# A nanobody against a Flavobacteriaceae DUF4252 protein

## The starting interface

The starting design was a 125-residue nanobody set against two strands, a helix and the adjoining loops of its target, a DUF4252 domain-containing protein from Flavobacteriaceae.

Target sequence: MKKIISLIAILFITINTTAQIKEVSIDSKKNTKKTVRISNINLLGNLIGQLNKESNKDFYSMSYKDFKNTDQSDIKTFAIGNKETVKQYRDIMLTMILNKTNEKTIELEGNTISFKRKSNSIETLITNKDGKTSKMKWITKKHINILFPANKLN

Starting nanobody: QVQLVETGGGLVQTGGSLRLSCKASGRTSSIISMGWFRQAPGKERDFVAKIQRGGSSTTYADSVKGRFTISRDNASNMVYLLMNNLKPEDTAVYYCAARTTPLGGGYDASDYNYWGQGTQVTVSS

This is the structural model for those sequences.
């Protein structure tokens, strides 16, 4: 078995320490990272999907309620990448539907994303760097076009 | 179009260290991840290490884990491979590779669509 965990633990410790030290010292430049909601789908109080963009850089992520685990308020987010990568992500699902491809697996930002198709719908399983899994609810072709709107991804 | 250029190869004694560098140019915003592969004479290109665009996700082949470190500098479009405790079996041409699609896991050479010309690393006993 491969042991990759040590790099992740070092990263967590460094991040926490750095954040605390910076807040004590004088910082003449405020770094405000804001996320803009590009699109979303909510059904009956459940977040099916939400495409986010960082306001200050070409970087997108997907937020969703985890439909694999039954805990309340269990909203998960995974990184996608820049706008070009978002378009490729959308097109992989649309092409699976068009070509009747049953499964596809991709890797983005250290996460493994597995798509399953049933008819005109895609189920998405997300496996993070630690091997923990979560799931988006099945989305249709219509939902994909709402979540990845052409007019906002030009 | 992406161009990759490796530097830093050479001759080194067993137990020594080298740092390889790869400069990416062209449409570098299209790159999803980068990696290093190596090819010994008469063998296939073997996976060595990969790093995602965000820089925090790294993966290594078992044979180099704990000895090699991949890193990147997004401001300069550079990817590095620090190779410590080198062994004769590390002797190979080392290739920098980039991929612009997310398909595949990034472990096979066929997952990568841009390649450098390679740099020779020779480890003497």
């Amino acid at each position: 078995m491969k042991k990759i965990i040590s790099l992740i633990a070092i990263l967590f410790i460094t991040i926490n320490t750095t954040a605390q030290i910076k807040e004590v010292s004088i910082d003449s430049k405020k770094n405000t990272k804001k996320t803009v909601r590009i699109s979303n789908i909510n059904l009956l109080g459940n977040l099916i999907g939400q495409l986010n963009k960082e306001s200050n850089k070409d970087f997108y992520s997907m937020s969703y309620k985890d439909f694999k685990n039954t805990d309340q308020s269990d909203i998960k987010t995974f990184a996608i990448g820049n706008k070009e990568t978002v378009k490729q992500y959308r097109d992989i699902m649309l092409t699976m539907i068009l070509n009747k491809t049953n499964e596809k697996t991709i890797e983005l930002e250290g996460n493994t994303i597995s798509f399953k198709r049933k008819s005109n719908s895609i189920e998405t399983l997300i496996t993070n760097k630690d091997g923990k899994t979560s799931k988006m609810k099945w989305i249709t072709k219509k939902h994909i076009n709402i979540l990845f709107p052409a007019n906002k991804l030009n | 179009q992406v161009q990759l250029v490796e530097t830093g190869g050479g001759l080194v004694q067993t137990g020594g260290s080298l740092r390889l560098s790869c400069k990416a140019s062209g449409r570098t915003s299209s790159i999803i991840s980068m990696g290093w592969f190596r090819q010994a004479p008469g063998k296939e290109r073997d996976f060595v290490a990969k790093i995602q665009r965000g820089g925090s996700s790294t993966t290594y082949a078992d044979s180099v884990k704990g000895r090699f470190t991949i890193s990147r500098d997004n401001a300069s479009n550079m990817v590095y491979l620090l190779m410590n405790n080198l062994k004769p079996e590390d002797t190979a041409v080392y290739y920098c590779a980039a991929r612009t699609t997310p398909l595949g896991g990034g472990y096979d050479a066929s997952d990568y669509n841009y390649w450098g010309q390679g740099t020779q690393v020779t480890v003497s006993s």

Numbering runs sequentially along each chain and follows no antibody scheme. All structures were predicted and all effects computed from them, with nothing measured.

In CDR1, the binder's Arg27 formed a salt bridge and Ser30 a hydrogen bond with target Glu84, while the Ser29 backbone bonded to target Asn82. Binder Lys50, Gln52 and Arg99 converged on Glu107 in a target strand. From CDR3, the Thr100 backbone bonded to Gln88 in the target helix, and Pro102 and Leu103 supplied nonpolar packing.

Every edit was made to the binder, and each trial was compared with the reference, meaning the best design up to that point.

## Around target Glu107 and the neighbouring helix

Trial 1 put leucine in place of Gln52, which hydrogen-bonded to target Glu107 and packed against Glu109. The result was a large predicted loss, and the binder could not be placed reliably. Leucine cannot hydrogen-bond through its side chain, so it probably made a poor neighbour for these carboxylates.

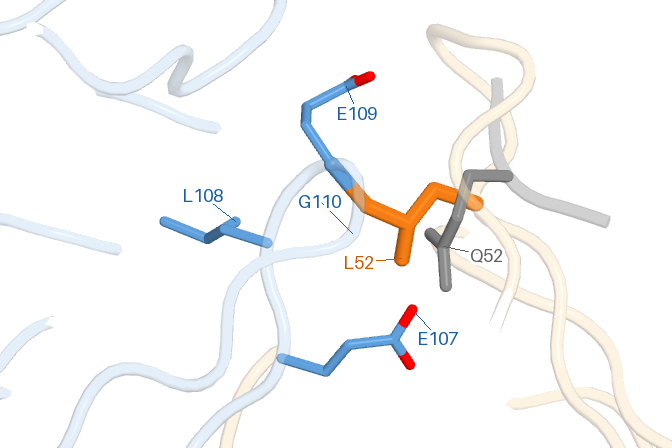
Leucine in place of Gln52 near target Glu107 and Glu109, with the old side chain gray, the new one orange and target residues blue. Throughout, dashed lines are the polar contacts of just the one model drawn; the discussion ignores those that don't recur across predictions.

Trial 2 tried threonine in place of Pro102. The proline lay against target Gln88, Ile106 and Leu108 and shared a backbone hydrogen bond with Glu107. A large loss was predicted, with no dependable binding position. Proline's ring both offers a nonpolar surface and restrains the backbone, and threonine may have fallen short in either role.

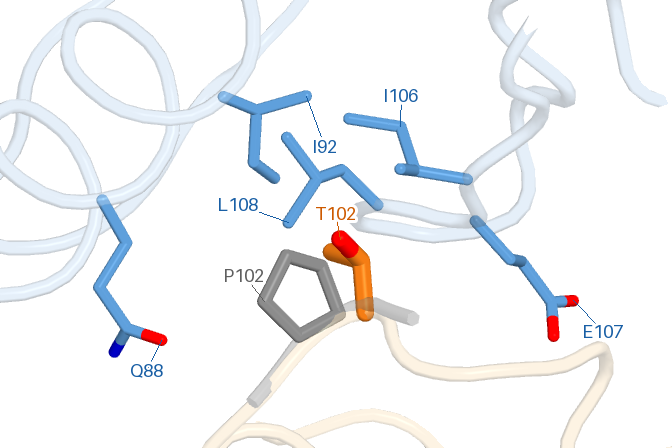
Threonine in place of Pro102, overlaid on the earlier pose, with target Gln88, Ile106 and Leu108.

Trial 3 combined leucine in place of Gln52 with isoleucine in place of Pro102, changing both the Glu107 partner and the ring between helix and strand. The pair brought a large predicted loss and an uncertain placement. Since the leucine had done as much alone, little could be learned about isoleucine.

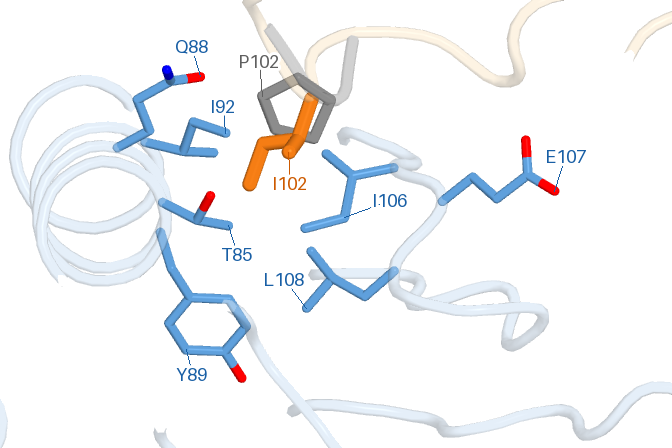
Isoleucine in place of Pro102 among target Gln88, Ile92, Ile106 and Leu108.

Trial 4 placed tyrosine in place of Arg53, a CDR2 residue that only grazed target Asn82 and Glu109. The predicted loss was large, and no convincing complex emerged. Such faint contacts did not explain it, although a positive charge may have helped near this acidic surface.

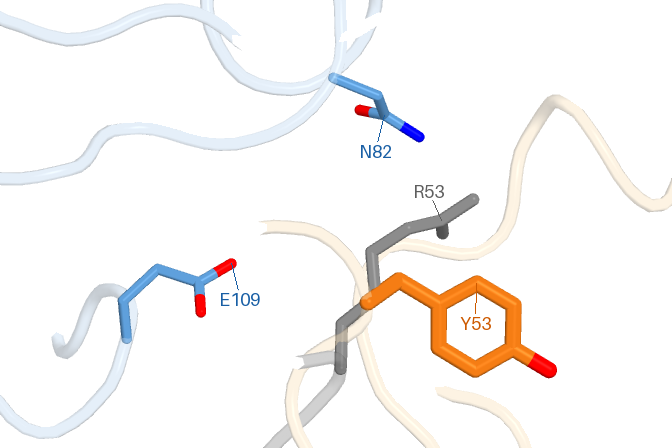
Tyrosine in place of Arg53 beside target Asn82 and Glu109.

In trial 5, asparagine stood in place of Arg99, which had formed a salt bridge with target Glu107. This gave a large predicted loss and left the binder's position unresolved. Shorter and uncharged, asparagine presumably could not reach or balance the glutamate as arginine had.

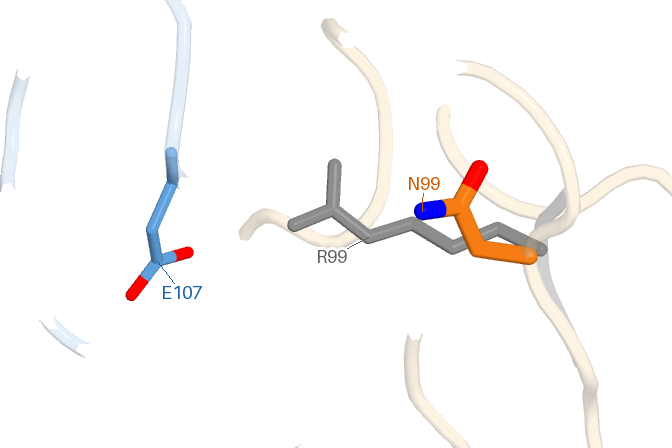
Asparagine in place of Arg99, overlaid on the earlier pose, with target Glu107.

Trial 6 brought isoleucine in place of Thr100, whose backbone bonded to target Gln88, and aspartate in place of Gly105, which brushed target Glu107. Together they produced a large predicted loss without a trustworthy pose. Repulsion between aspartate and Glu107 was plausible, but neither edit was tested alone.

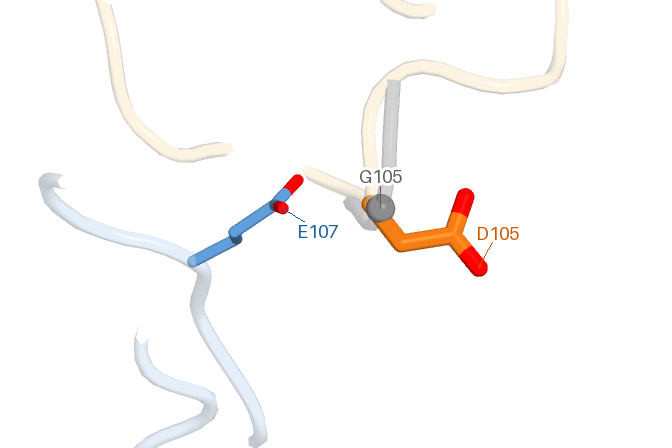
Aspartate in place of Gly105, overlaid on the earlier pose, with target Glu107.

Trial 7 introduced glutamate in place of Pro102, the residue resting on target Gln88, Ile106 and Leu108. Here the predicted loss was large and the docking unreliable. Besides removing the ring, the edit probably pressed a negative charge against nonpolar residues and close to Glu107.

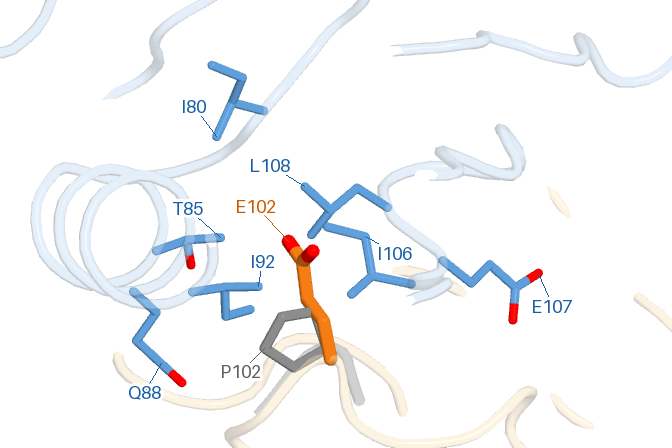
Glutamate in place of Pro102, overlaid on the earlier pose, with target Ile106, Glu107 and Leu108.

## The Glu109 loop and the rim of the site

Trial 8 put serine in place of Gly54, a CDR2 residue in marginal contact with target Glu109. The edit gave a predicted gain, and this design became the reference. Ser54 hydrogen-bonded to Glu109 through both backbone and side chain. A small hydroxyl group suits a carboxylate, and it likely tied CDR2 more firmly to this target loop.

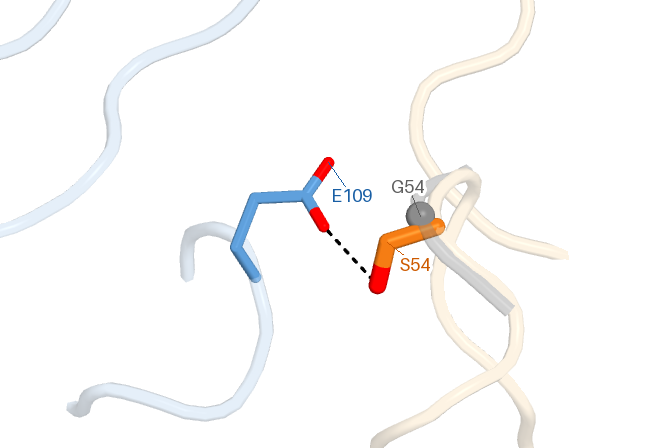
Serine in place of Gly54 next to target Glu109.

Trial 9 used valine in place of Ile32, which lightly touched target Thr85, Gln88 and Leu108. A large predicted loss followed, with no settled binding position. That was more than the contacts would explain for the removal of one carbon, though isoleucine may have filled a gap or supported the neighbouring loops.

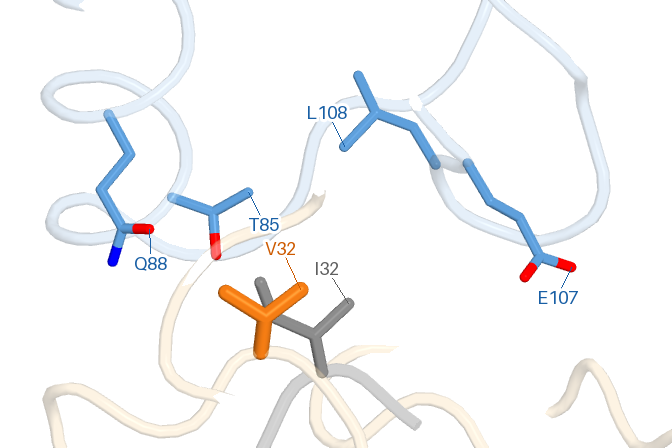
Valine in place of Ile32 near target Thr85, Gln88 and Leu108.

Trial 10 set threonine in place of Gly105, at the fringe of target Glu107. A gain was predicted, and the edit was carried forward alongside Ser54. The new threonine made only glancing contact with the target's Thr105 and Glu107, too little to account for the result. It may have helped by limiting the flexibility of CDR3.

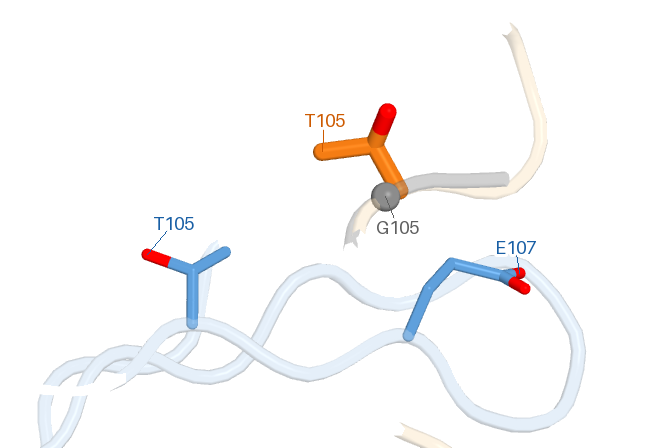
Threonine in place of binder Gly105 beside target Thr105 and Glu107.

## CDR3 along the strand and CDR1 at the helix

Trial 11 tested asparagine in place of Gly104, whose backbone hydrogen-bonded to the backbone of target Thr105 and Glu107. The outcome was a large predicted loss, and the complex became uncertain. Such close pairing with the strand may have left no room for a side chain, or required backbone angles most accessible to glycine.

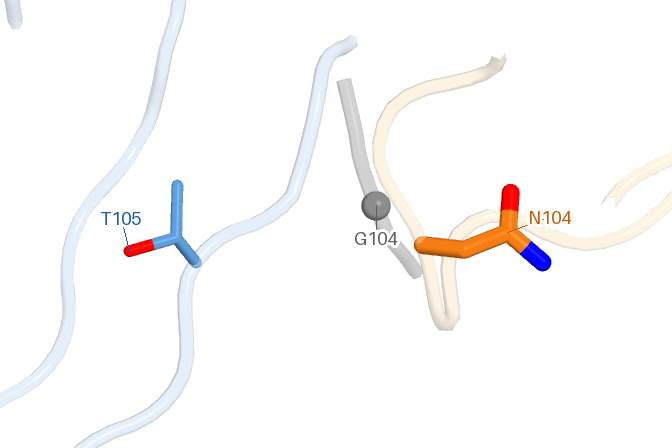
Asparagine in place of Gly104 near target Thr105.

Trial 12 paired tyrosine in place of Ser57 with phenylalanine in place of Pro102. Ser57 skimmed target Glu109, Gly110 and Lys129, while Pro102 now packed against Ile92 as well as its earlier partners. The combination gave a large predicted loss.

Tyr57 packed against Gly110 and Lys129, and Phe102 kept the proline's packing partners but lacked its backbone bond to Glu107. Binder Ser29 gained a hydrogen bond to Glu84, but the Arg99 salt bridge disappeared, as did the packing of Ile32 on target Thr85 and of Leu103 on target Ile92. The larger ring may have displaced CDR3, although the two edits could not be separated.

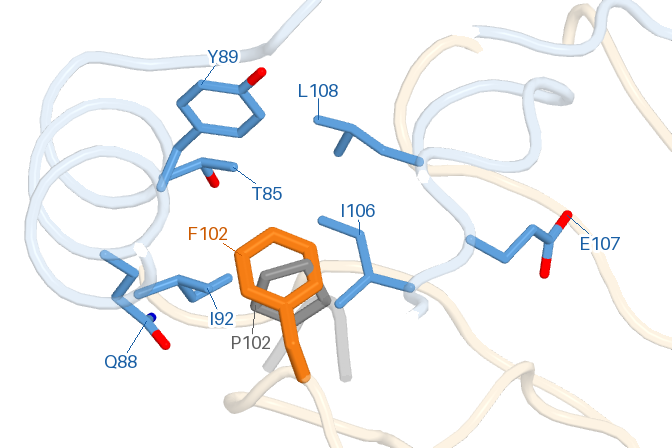
Phenylalanine in place of Pro102 among target Gln88, Ile92, Ile106 and Leu108.

Trial 13 put asparagine in place of Ser30, which in this reference had only slight contact with target Glu84. It led to a predicted loss. Asn30 found no lasting partner, even though binder Ser54 gained packing on target Phe59 and the Gly55 backbone bonded to Glu109. The contacts offered no clear cause, but serine may have fitted better beside the helix.

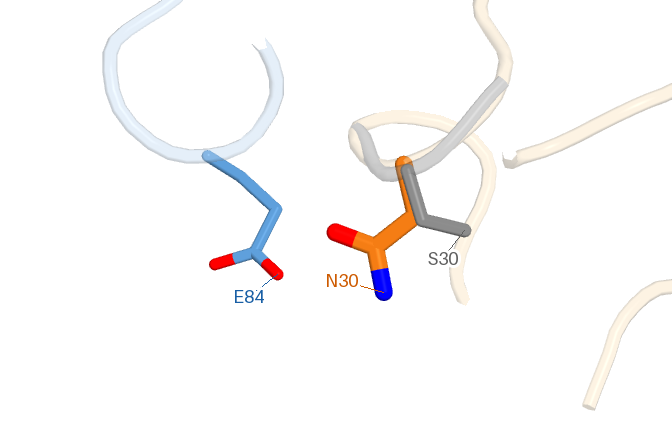
Asparagine in place of Ser30 near target Glu84.

## CDR2 and CDR3 on either side of Leu108

Trial 14 joined serine in place of Gln52 with leucine in place of binder Asp108. Gln52 hydrogen-bonded to target Glu107 and the Glu109 backbone and packed against Glu109, whereas Asp108 had no persistent target contact. The pair yielded a predicted gain, and both edits entered the reference.

Ser52 hydrogen-bonded to Glu109 and packed against it, the new leucine stayed clear of the target, and binder Lys50 lost its salt bridge to Glu107. Unlike leucine in trial 1, serine kept position 52 able to bond with a glutamate. Removing the aspartate's charge could also have helped against an acidic site, so neither edit could take the credit alone.

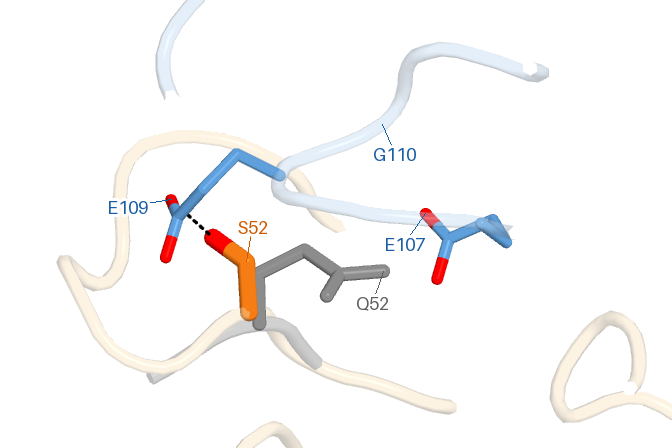
Serine in place of Gln52 near target Glu107, Glu109 and Gly110.

Trial 15 restored glycine in place of Ser54, which by then packed on target Phe59 besides bonding to Glu109. The reversal registered as a predicted loss. Gly54 kept the backbone bond but gave up the side-chain bond and the packing. Together with trial 8, this suggested that the serine side chain itself was useful.

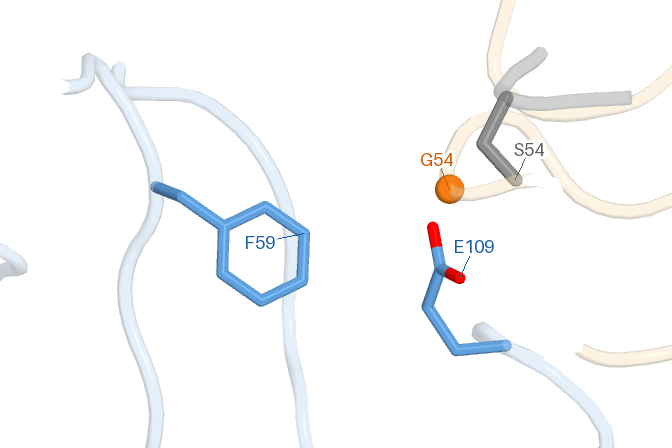
Glycine in place of Ser54 with target Phe59 and Glu109.

Trial 16 combined aspartate in place of Thr101, which just reached target Gln88, with glycine in place of Pro102, still seated between helix and strand. A large loss was predicted, and no reliable pose remained. Glycine removed the packing surface and probably loosened the loop, but the added negative charge may also have contributed.

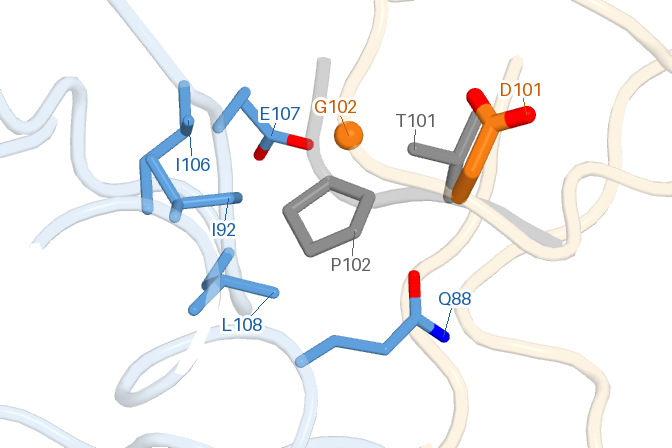
Glycine in place of Pro102 and aspartate in place of Thr101, overlaid on the earlier pose, with target Gln88, Ile92, Ile106 and Leu108.

Trial 17 tried serine in place of Pro102, which packed on target Gln88, Ile92, Ile106 and Leu108 and bonded to the Glu107 backbone. It ended in a large predicted loss.

Ser102 hydrogen-bonded to Gln88 through backbone and side chain, but lost the nonpolar packing and the bond to the strand. Binder Lys50 regained its salt bridge to Glu107 while Arg99 lost its own. Binder Leu103 and Thr105 gained packing on target Lys104 and Glu107, respectively. These new contacts apparently could not make up for the way proline seated the loop.

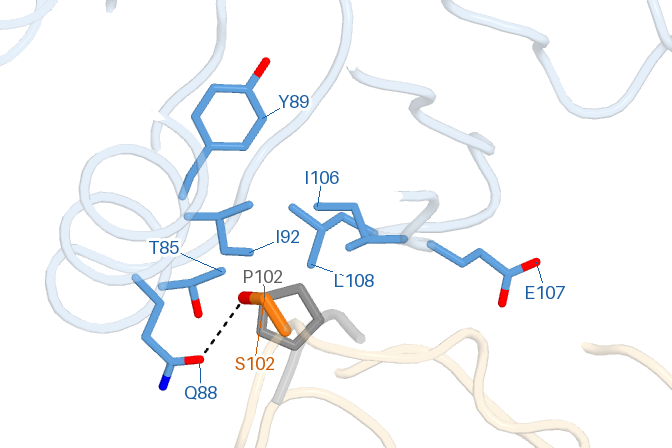
Serine in place of Pro102 among target Gln88, Ile92, Ile106 and Leu108.

## The final complex

The best design came from trial 14 and carried serine in place of both Gln52 and Gly54, threonine in place of Gly105, and leucine in place of Asp108. It showed a large predicted gain over the start, and its interface was modelled with confidence.

Final nanobody: QVQLVETGGGLVQTGGSLRLSCKASGRTSSIISMGWFRQAPGKERDFVAKISRSGSSTTYADSVKGRFTISRDNASNMVYLLMNNLKPEDTAVYYCAARTTPLGTGYLASDYNYWGQGTQVTVSS

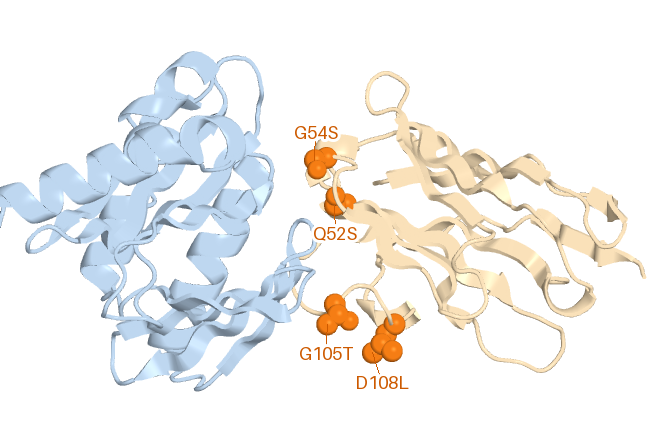
The whole final complex, with the target pale blue, the binder pale orange and the side chains that differ from the start as orange spheres.

## What this target wants from a binder

The predictions favored a compact, rigid residue against target Gln88, Ile92, Ile106 and Leu108. Binder Pro102 filled that role, and every variant lacking it showed a large predicted loss, though some carried a second edit. Target Glu107 was best served by a salt bridge from Arg99 and backbone pairing with Pro102 and Gly104. The Lys50 salt bridge was absent from the best design.

At target Glu109, the predictions favored small hydrogen-bond donors, clearly serine at binder position 54 and less certainly at 52. They also favored Thr105 and retaining Ser30, Ile32 and Arg53, for reasons the contacts left partly open. Binder Arg27, Ser29 and Thr100 kept their links to target Glu84, Asn82 and Gln88, but none was tested alone.

The predictions argued against a nonpolar side chain at binder position 52, a side chain at 104, the removal of Arg53 or Arg99, and trading the proline's fit for extra polar contacts. Every variant that added an acidic residue to CDR3 also fared poorly, although each involved another change that could have been responsible.